# A helical minibinder at the surface of a fungal lipase

The target, a triacylglycerol lipase sequence from Arthrodermataceae: MASQQSSAEEPFSQPRIFLLSLETEPWFDDMYKGLIDSLLSKAKVQRATKPDPALRYLSGTTPDAIFATDPALLNPKYATVLEKVISYVRSGGTIIFGGLFSSFAKPDHLNRFFTFSWSLPWKSGSYHRTTVHVNTNCQGIRLEGLQPSYSQKALHLKNVPPESRLYAANEDSRIESNVFYPDPISDITEAAIVFAPYESGRIGYIGDVNGEDGSHAVIVAMCKL

The starting binder, 63 residues long: MTEEEVKDVILFLEDFEGMVLPFLWEIKDDGDDDADEIDDLIQEVKRFMVLAKFFVRKAGRER

Predicted structure:
């Protein structure tokens, strides 16, 4: 039994991550290099920047996660891609809304997106820099690689059930500023990062607008890497 | 730039944003005929903020 490695097939069950980048920016890969390098080191990464290749991929492949790098899916012109994404998540897939999503999503469009496309009560909430803390009761994610807390400038979501608020401010969190007074956070039921069940699958939301290392670690963990 | 100087510039940019965006949202919400132009301006500010912070952080890492 000394050569177990040679009798086993090479594991071709490497995780598959699909980057959905329908309205990306030319500087995105440079800005998110740390995340992209981390994903490439742990997974087979494939990417679509146009709707037809995205539809072909989703028709023929079931990735372990989809990372939407921008808010394109809020635009009705991508409705067909959105339908495929929703079907994938309903069947057990994971979708992560991150990258430029929270930065460039218009709040009223984001609210309609959650309400009408996902039947979720989530709404855009506070937009501020504060130190957020991991919820160790959040299910479906391995926590050992995640920072217990870190500072991020983020668009928080409201109306998220407590068990899905993966990172949120607490009683000790303050507004972080060189100009404004460090007030306590007025609504600690909002979440900067959400990871929620959706039928058989999961939805992740990354409110961080700066691509903090702590948020990269969350995305990697949401991808089960 | 030192790591601390980078953090200070990032926070300055975010403070500037915190002063400007609420004002622009208030103008937009007043139902002004310029609402679409204000919405475009808000998006330009958000894009500037993302890119400015990215280049500041990049410059700090290359030291």

The site has a hydrophobic stretch, formed by the target's W27, M31 and F104 and bordered by D30 and K106. Beside it lies a more polar patch, where the strand residues Y127, R129 and K153 neighbor the E176–F180 loop and N210. Helix 1 of the binder faces the polar patch, while helix 2 runs from K106 across the hydrophobic stretch toward N210 and E212.

All structures and binding effects described here are computed, not measured. Mutations are always in the binder, and each design is made from and compared with the working design, the best so far, which at first is the starting binder.

## The polar patch around R129 and N210

E14A+E17W+Q43R likely disfavors complex formation, and strongly. In the working design, E14 forms a salt bridge with the target's R129 and a hydrogen bond to N210. E17 pairs with target K153 and hydrogen-bonds to Y127, while Q43 bonds to the backbone of target F104. The variant cannot be placed reliably, so its contacts are unknown. Removing two carboxylates opposite a basic patch is a plausible cause.

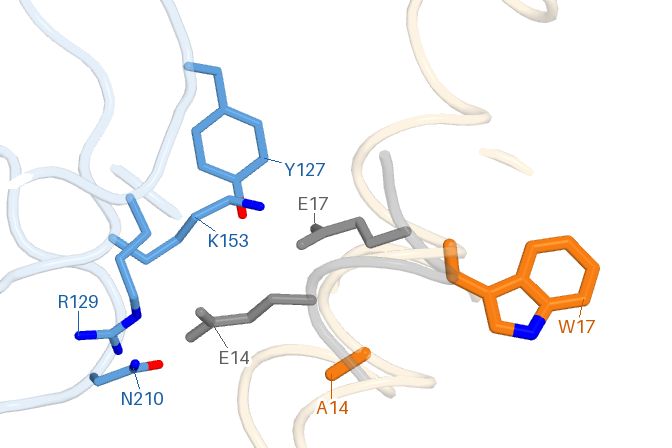
E14A and E17W, laid onto the earlier design's pose near Y127, R129, K153 and N210, with old side chains gray, new ones orange and target residues blue. Only one of the repeated predictions is pictured each time, with dashes for its possible hydrogen bonds; the text goes by what most predictions agree on, which may be fewer bonds.

The predicted grip of the L11F+F54I+R57T variant loosens greatly. F11 extends the leucine's contact with target N178 to R129 and S177. I54 keeps target M31 but exchanges D30 for W27, and T57 gives up the arginine's links to target N210 and E212. The added contact at position 11 does not rescue the combination, and no single cause can be picked out.

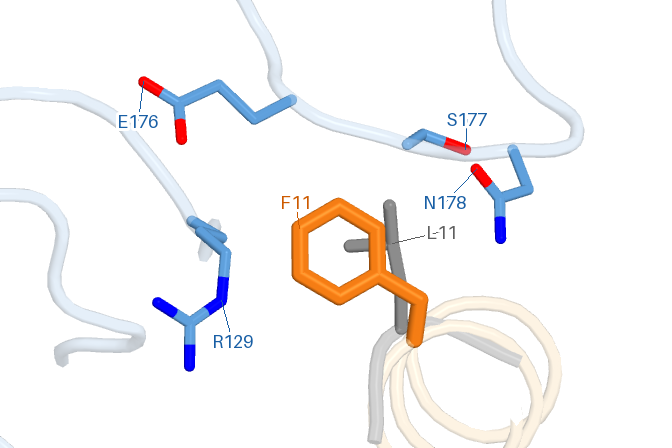
L11F beside the target's R129, E176, S177 and N178.

Carrying E14K+R57Q, the modelled complex appears far less stable than the working design's. K14 leaves the target's R129, K153 and N210 and only grazes N178, while Q57 finds no lasting partner. The binder moves, and its D15 loses its hydrogen bonds to target S177 and N178. Placing a positive charge opposite an arginine and a lysine probably drives the rearrangement.

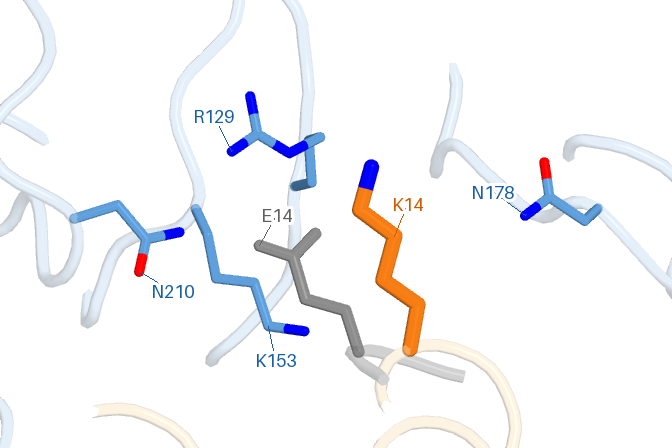
E14K with the target's R129, K153, N178 and N210.

The short version for D8N+R57N: likely no change in binding. Position 8 only brushes target N178, whether as acid or amide. N57 loses the salt bridge to target E212 and the hydrogen bond to the N210 backbone. These apparently matter little here, which points to the accompanying mutations as the larger problem in the previous two designs.

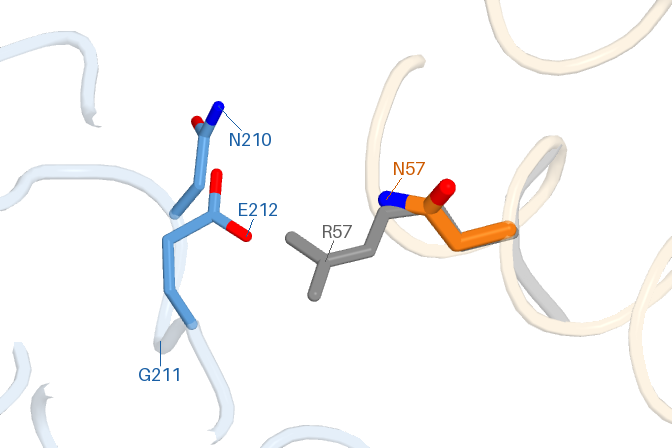
R57N near the target's N210, G211 and E212.

## Helix 2 along F104 and W27

E17Y+Q43I, compared with the working design, is predicted to reduce affinity sharply. Y17 still rests against target Y127 but loses both the hydrogen bond to it and the salt bridge to K153. I43 replaces a backbone hydrogen bond with nonpolar contact at target F104 and stays beside K106. The lost charge pair is a reasonable suspect, although the branched isoleucine may also contribute.

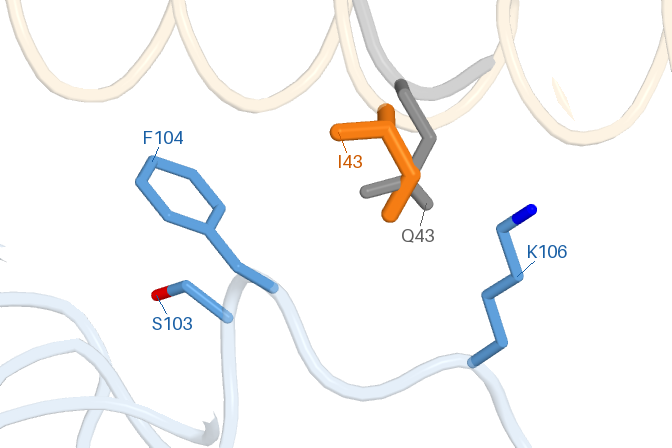
Q43I beside the target's S103, F104 and K106.

L51M+F54W in the binder produces predicted binding roughly equivalent to the working design's. M51 lies against target W27, as leucine did. W54 retains the contacts with target D30 and M31 and adds a hydrogen bond to D30. This surface seems to accept a larger aromatic ring, though the extra bond brings no evident gain, and the mutations are not kept.

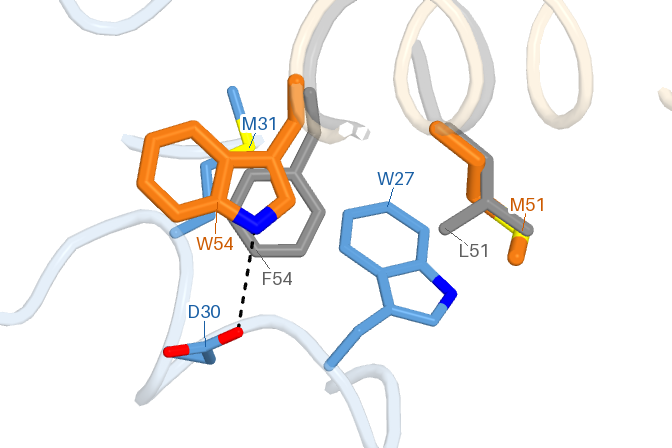
F54W and L51M against the target's W27, D30 and M31.

D39N+K46Q likely disfavors complex formation by a wide margin. N39 still touches target K106 but cannot form the aspartate's salt bridge. Q46 settles against target F104, abandoning the lysine's hydrogen bonds to the backbone of S103 and A105. The binder's Q43 also loses its bond to F104. Polar contacts along this loop thus disappear with little to replace them.

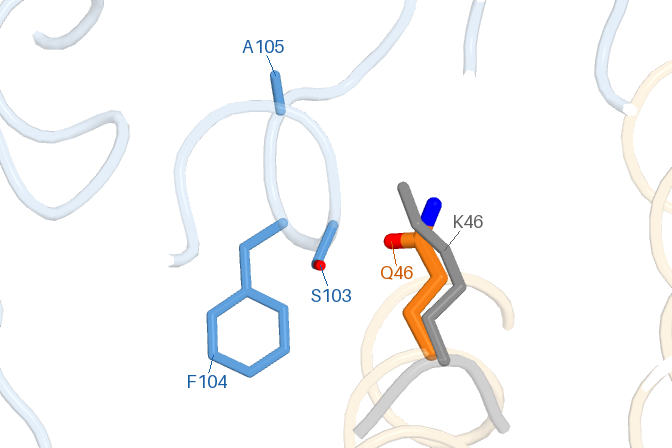
K46Q beside the target's S103, F104 and A105.

With E17V+F54I, the computed grip on the target loosens greatly. No dependable binding arrangement emerges, so new contacts cannot be assigned. Valine lacks the carboxylate that engaged target Y127 and K153, and isoleucine lacks the flat ring that covered D30 and M31. Both also branch close to the backbone, which suits a helix less well.

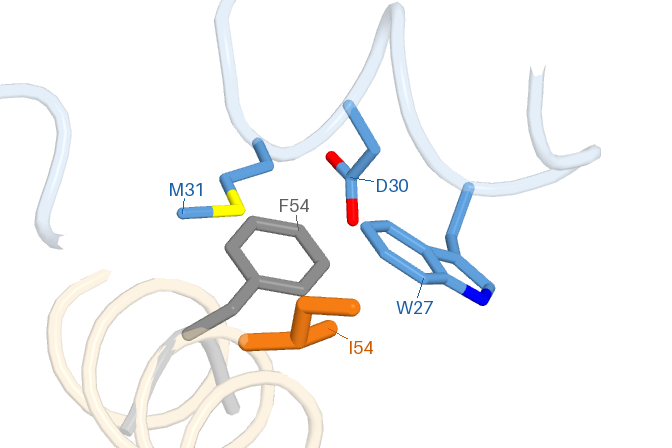
F54I with the target's W27, D30 and M31.

Carrying E17D+R47Y+F54I, the complex is predicted to be much less stable than the working design's. D17 preserves the glutamate's bonds to target Y127 and K153. Y47 trades a salt bridge with target E25 for hydrogen bonds to E25 and W27, and I54 again meets W27 in place of D30. The binder's Q43 disengages from F104 and K106. F54I has now appeared in three poor designs, which makes it suspect, though never in isolation.

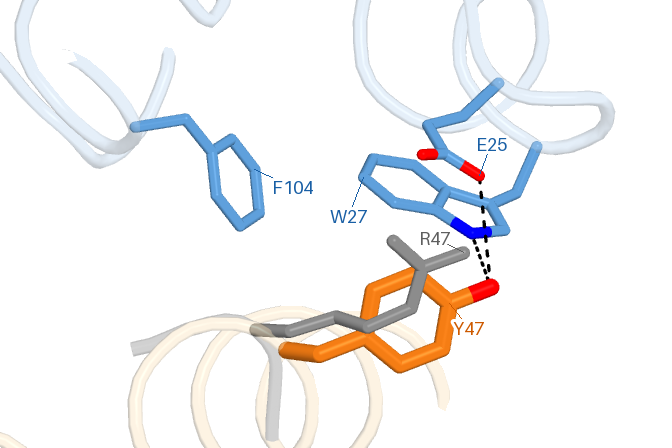
R47Y among the target's E25, W27 and F104.

## The loop from E176 to F180

The short version for L11Y+K53T+K58N: likely worse binding. Y11 spreads across the target's R129, S177 and N178 and hydrogen-bonds to E176. On helix 2, however, the short T53 loses the hydrogen bond to target N210, and N58 loses the salt bridge to D30. The binder's K46 also releases the target backbone. These losses may outweigh whatever the tyrosine offers.

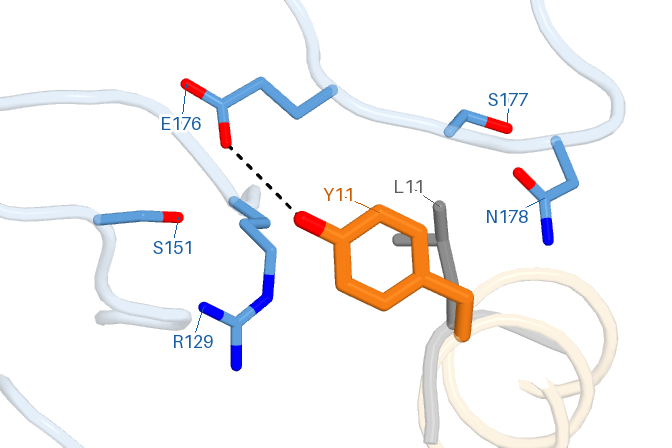
L11Y near the target's R129, S151, E176, S177 and N178.

L11Q+D39L+K53R is predicted to reduce affinity relative to the working design. Q11 keeps target N178 and adds a hydrogen bond to the E176 backbone, and R53 engages N210 as lysine did. L39 falls away from target K106, but the binder's D40 takes over the salt bridge. With so much preserved, the contacts do not clearly explain the decline.

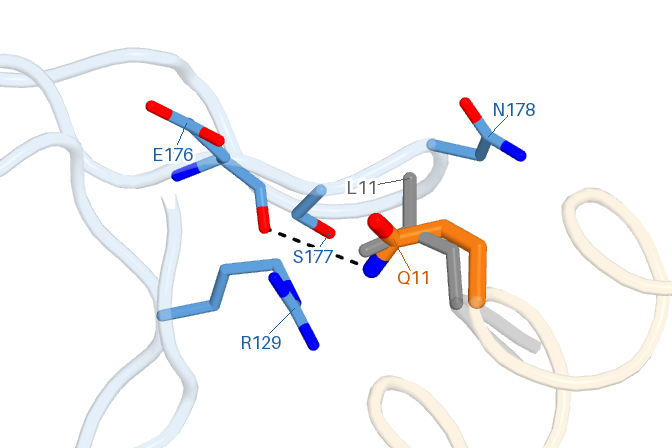
L11Q near the target's R129, E176, S177 and N178.

E14K+D15E+R47N produces much looser predicted binding. K14 again deserts target R129 for N178. The longer E15 touches target V179 but loses the aspartate's hydrogen bonds to the S177–V179 segment, and N47 loses the salt bridge to target E25. The binder is displaced, pulling its E17 off Y127 and its M19 off F180. Both E14K designs move, which supports charge repulsion as a cause.

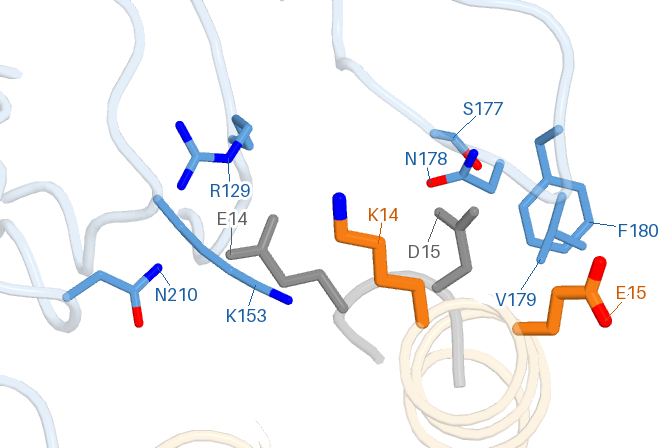
D15E and E14K with the target's R129, K153, S177–F180 and N210.

## The K106 loop, N178 and W27

K46Y+L51R likely disfavors complex formation. Y46 turns to target Y127, giving up the backbone hydrogen bonds to S103 and A105, and the binder's Q43 loses its bond to F104. R51 still lies against target W27 but brings a charge to a hydrophobic surface. Either mutation could be responsible.

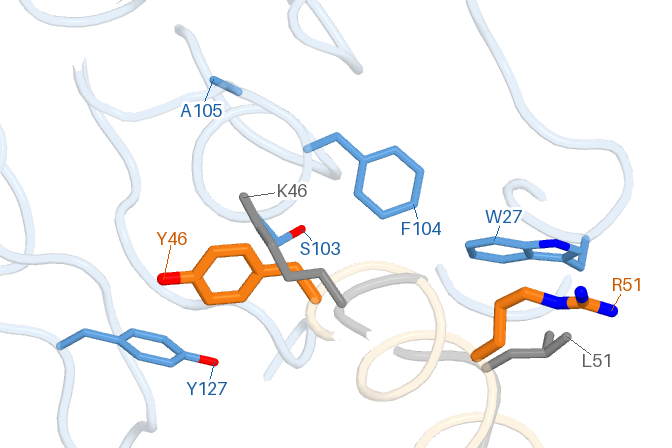
K46Y and L51R with the target's W27, S103, F104, A105 and Y127.

The predicted grip of the F23E+D39M+Q43M variant tightens, and it becomes the working design. Position 23 makes no lasting target contact before or after. M39 lies along target K106, and M43 covers F104, A105 and K106, while the binder's D40 supplies the salt bridge that D39 gave up. The backbone hydrogen bonds from positions 43 and 46 disappear, so they are evidently not indispensable. Flexible methionines may suit the aromatic ring and the lysine's hydrocarbon stem, although the three mutations share the credit.

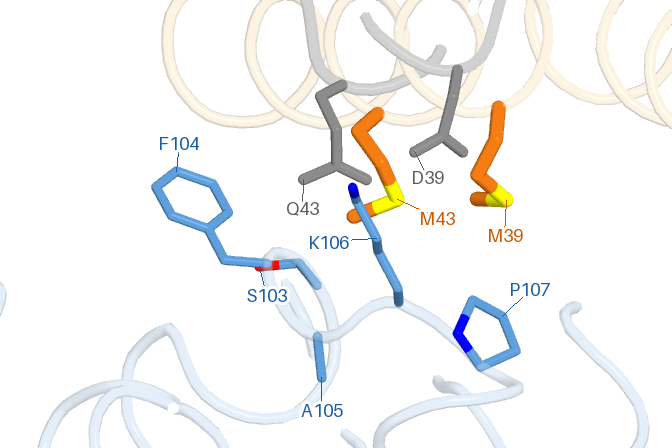
Q43M and D39M along the target's S103–P107 segment.

With F12N+I38V added, the modelled complex appears about as stable as the new working design's. N12 gains a hydrogen bond to target N178, as does the binder's D8, while position 38 stays out of contact. Hydrogen bonds at an exposed edge may do little more than replace bonds to water. Neither mutation is carried forward.

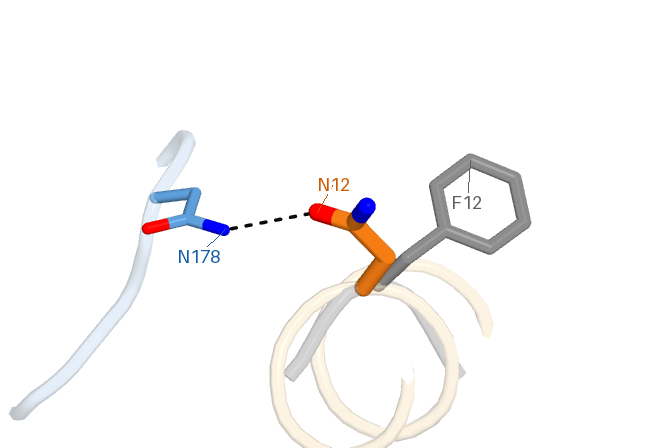
F12N beside the target's N178.

The short version for L51Y+F55L: likely better binding, and both mutations join the working design. Y51 offers target W27 an aromatic partner in place of leucine, while position 55 has no persistent target contact in either form. The binder's F54 now also reaches W27, and its K46 meets Y127. Fuller enclosure of the tryptophan is a plausible reason, though F55L may help indirectly.

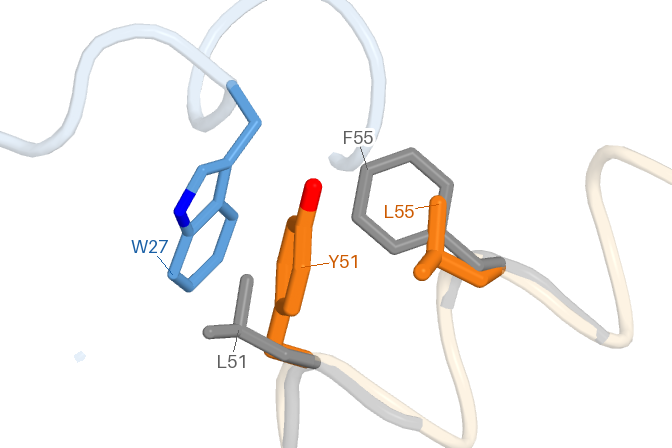
L51Y and F55L near the target's W27.

## The rim at D30 and N210

F54R+R57L is predicted to reduce affinity compared with this working design. R54 retains target W27 and M31 and forms a salt bridge with D30. L57 only skims target N210 and loses E212, though it also removes a positive charge near R129. Since R57N was tolerated earlier, the likelier cost is replacing a hydrophobic ring with a charged group at position 54.

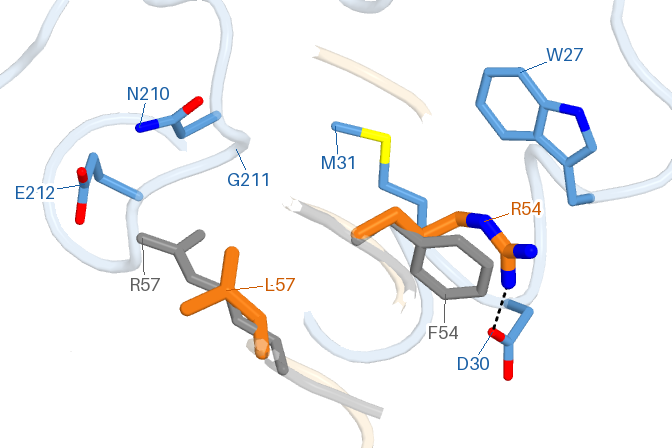
F54R and R57L with the target's W27, D30, M31, N210, G211 and E212.

E14S+Y51A+R57E produces far looser binding in the prediction. S14 loses the target's R129, K153 and N210, and the binder's L11 and D15 come away from S177. A51 still touches target W27 but with much less surface, and E57, now like-charged with target E212, has no stable partner. Weakening both helices' contacts at once probably explains the size of the loss.

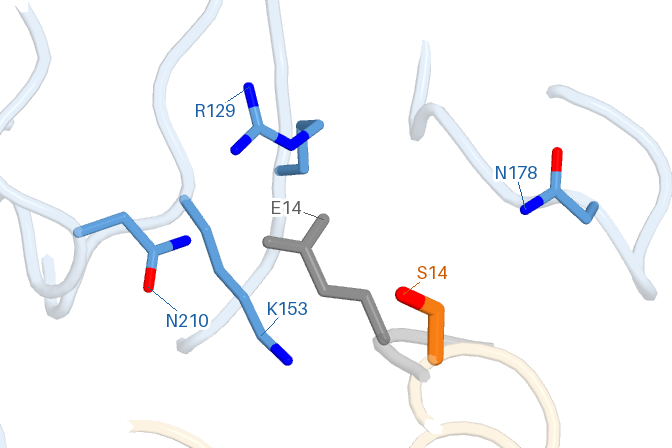
E14S with the target's R129, K153, N178 and N210.

## What the target asks of a binder

The best design overall carries F23E+D39M+Q43M+L51Y+F55L. It is predicted to bind far better than the start, with a confidently modelled interface.

Its sequence: MTEEEVKDVILFLEDFEGMVLPELWEIKDDGDDDADEIMDLIMEVKRFMVYAKFLVRKAGRER

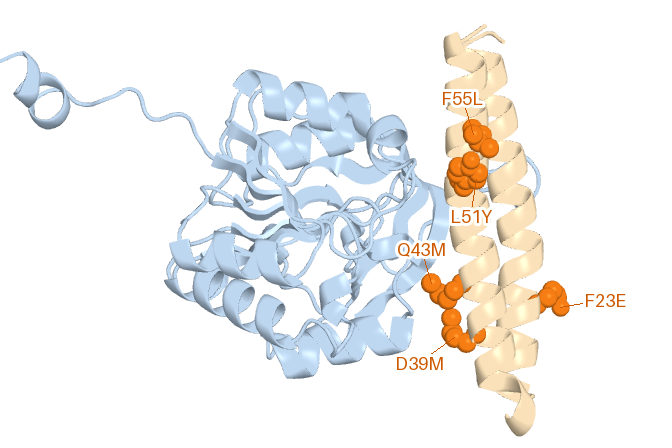
The final complex, with the target pale blue, the binder pale orange and the side chains that differ from the start as orange spheres.

On helix 1, the predictions favor acidic side chains: E14 against target R129, E17 against K153 and Y127, and D15 hydrogen-bonded to the loop at S177 and N178. Every design that altered one of these fared far worse, although always alongside other mutations. Leucine remains the best-supported choice at binder position 11.

On helix 2, they favor nonpolar and aromatic surface: methionines at 39 and 43 along the target's F104–K106 segment, and V50, Y51 and an aromatic residue at 54 around W27 and M31. Charged residues frame this core, with the binder's D40 at target K106, K53 at N210, and K58 and R61 at D30. Lysine is best left at 46, whereas position 57 appears more forgiving.

The predictions argue against a positive charge at 14, loss of the carboxylate at 17, isoleucine at 54, and arginine at 51 or 54. Extra hydrogen bonds offer no dependable gain; the favored designs keep the acidic anchors and cover the target's hydrophobic stretch more fully.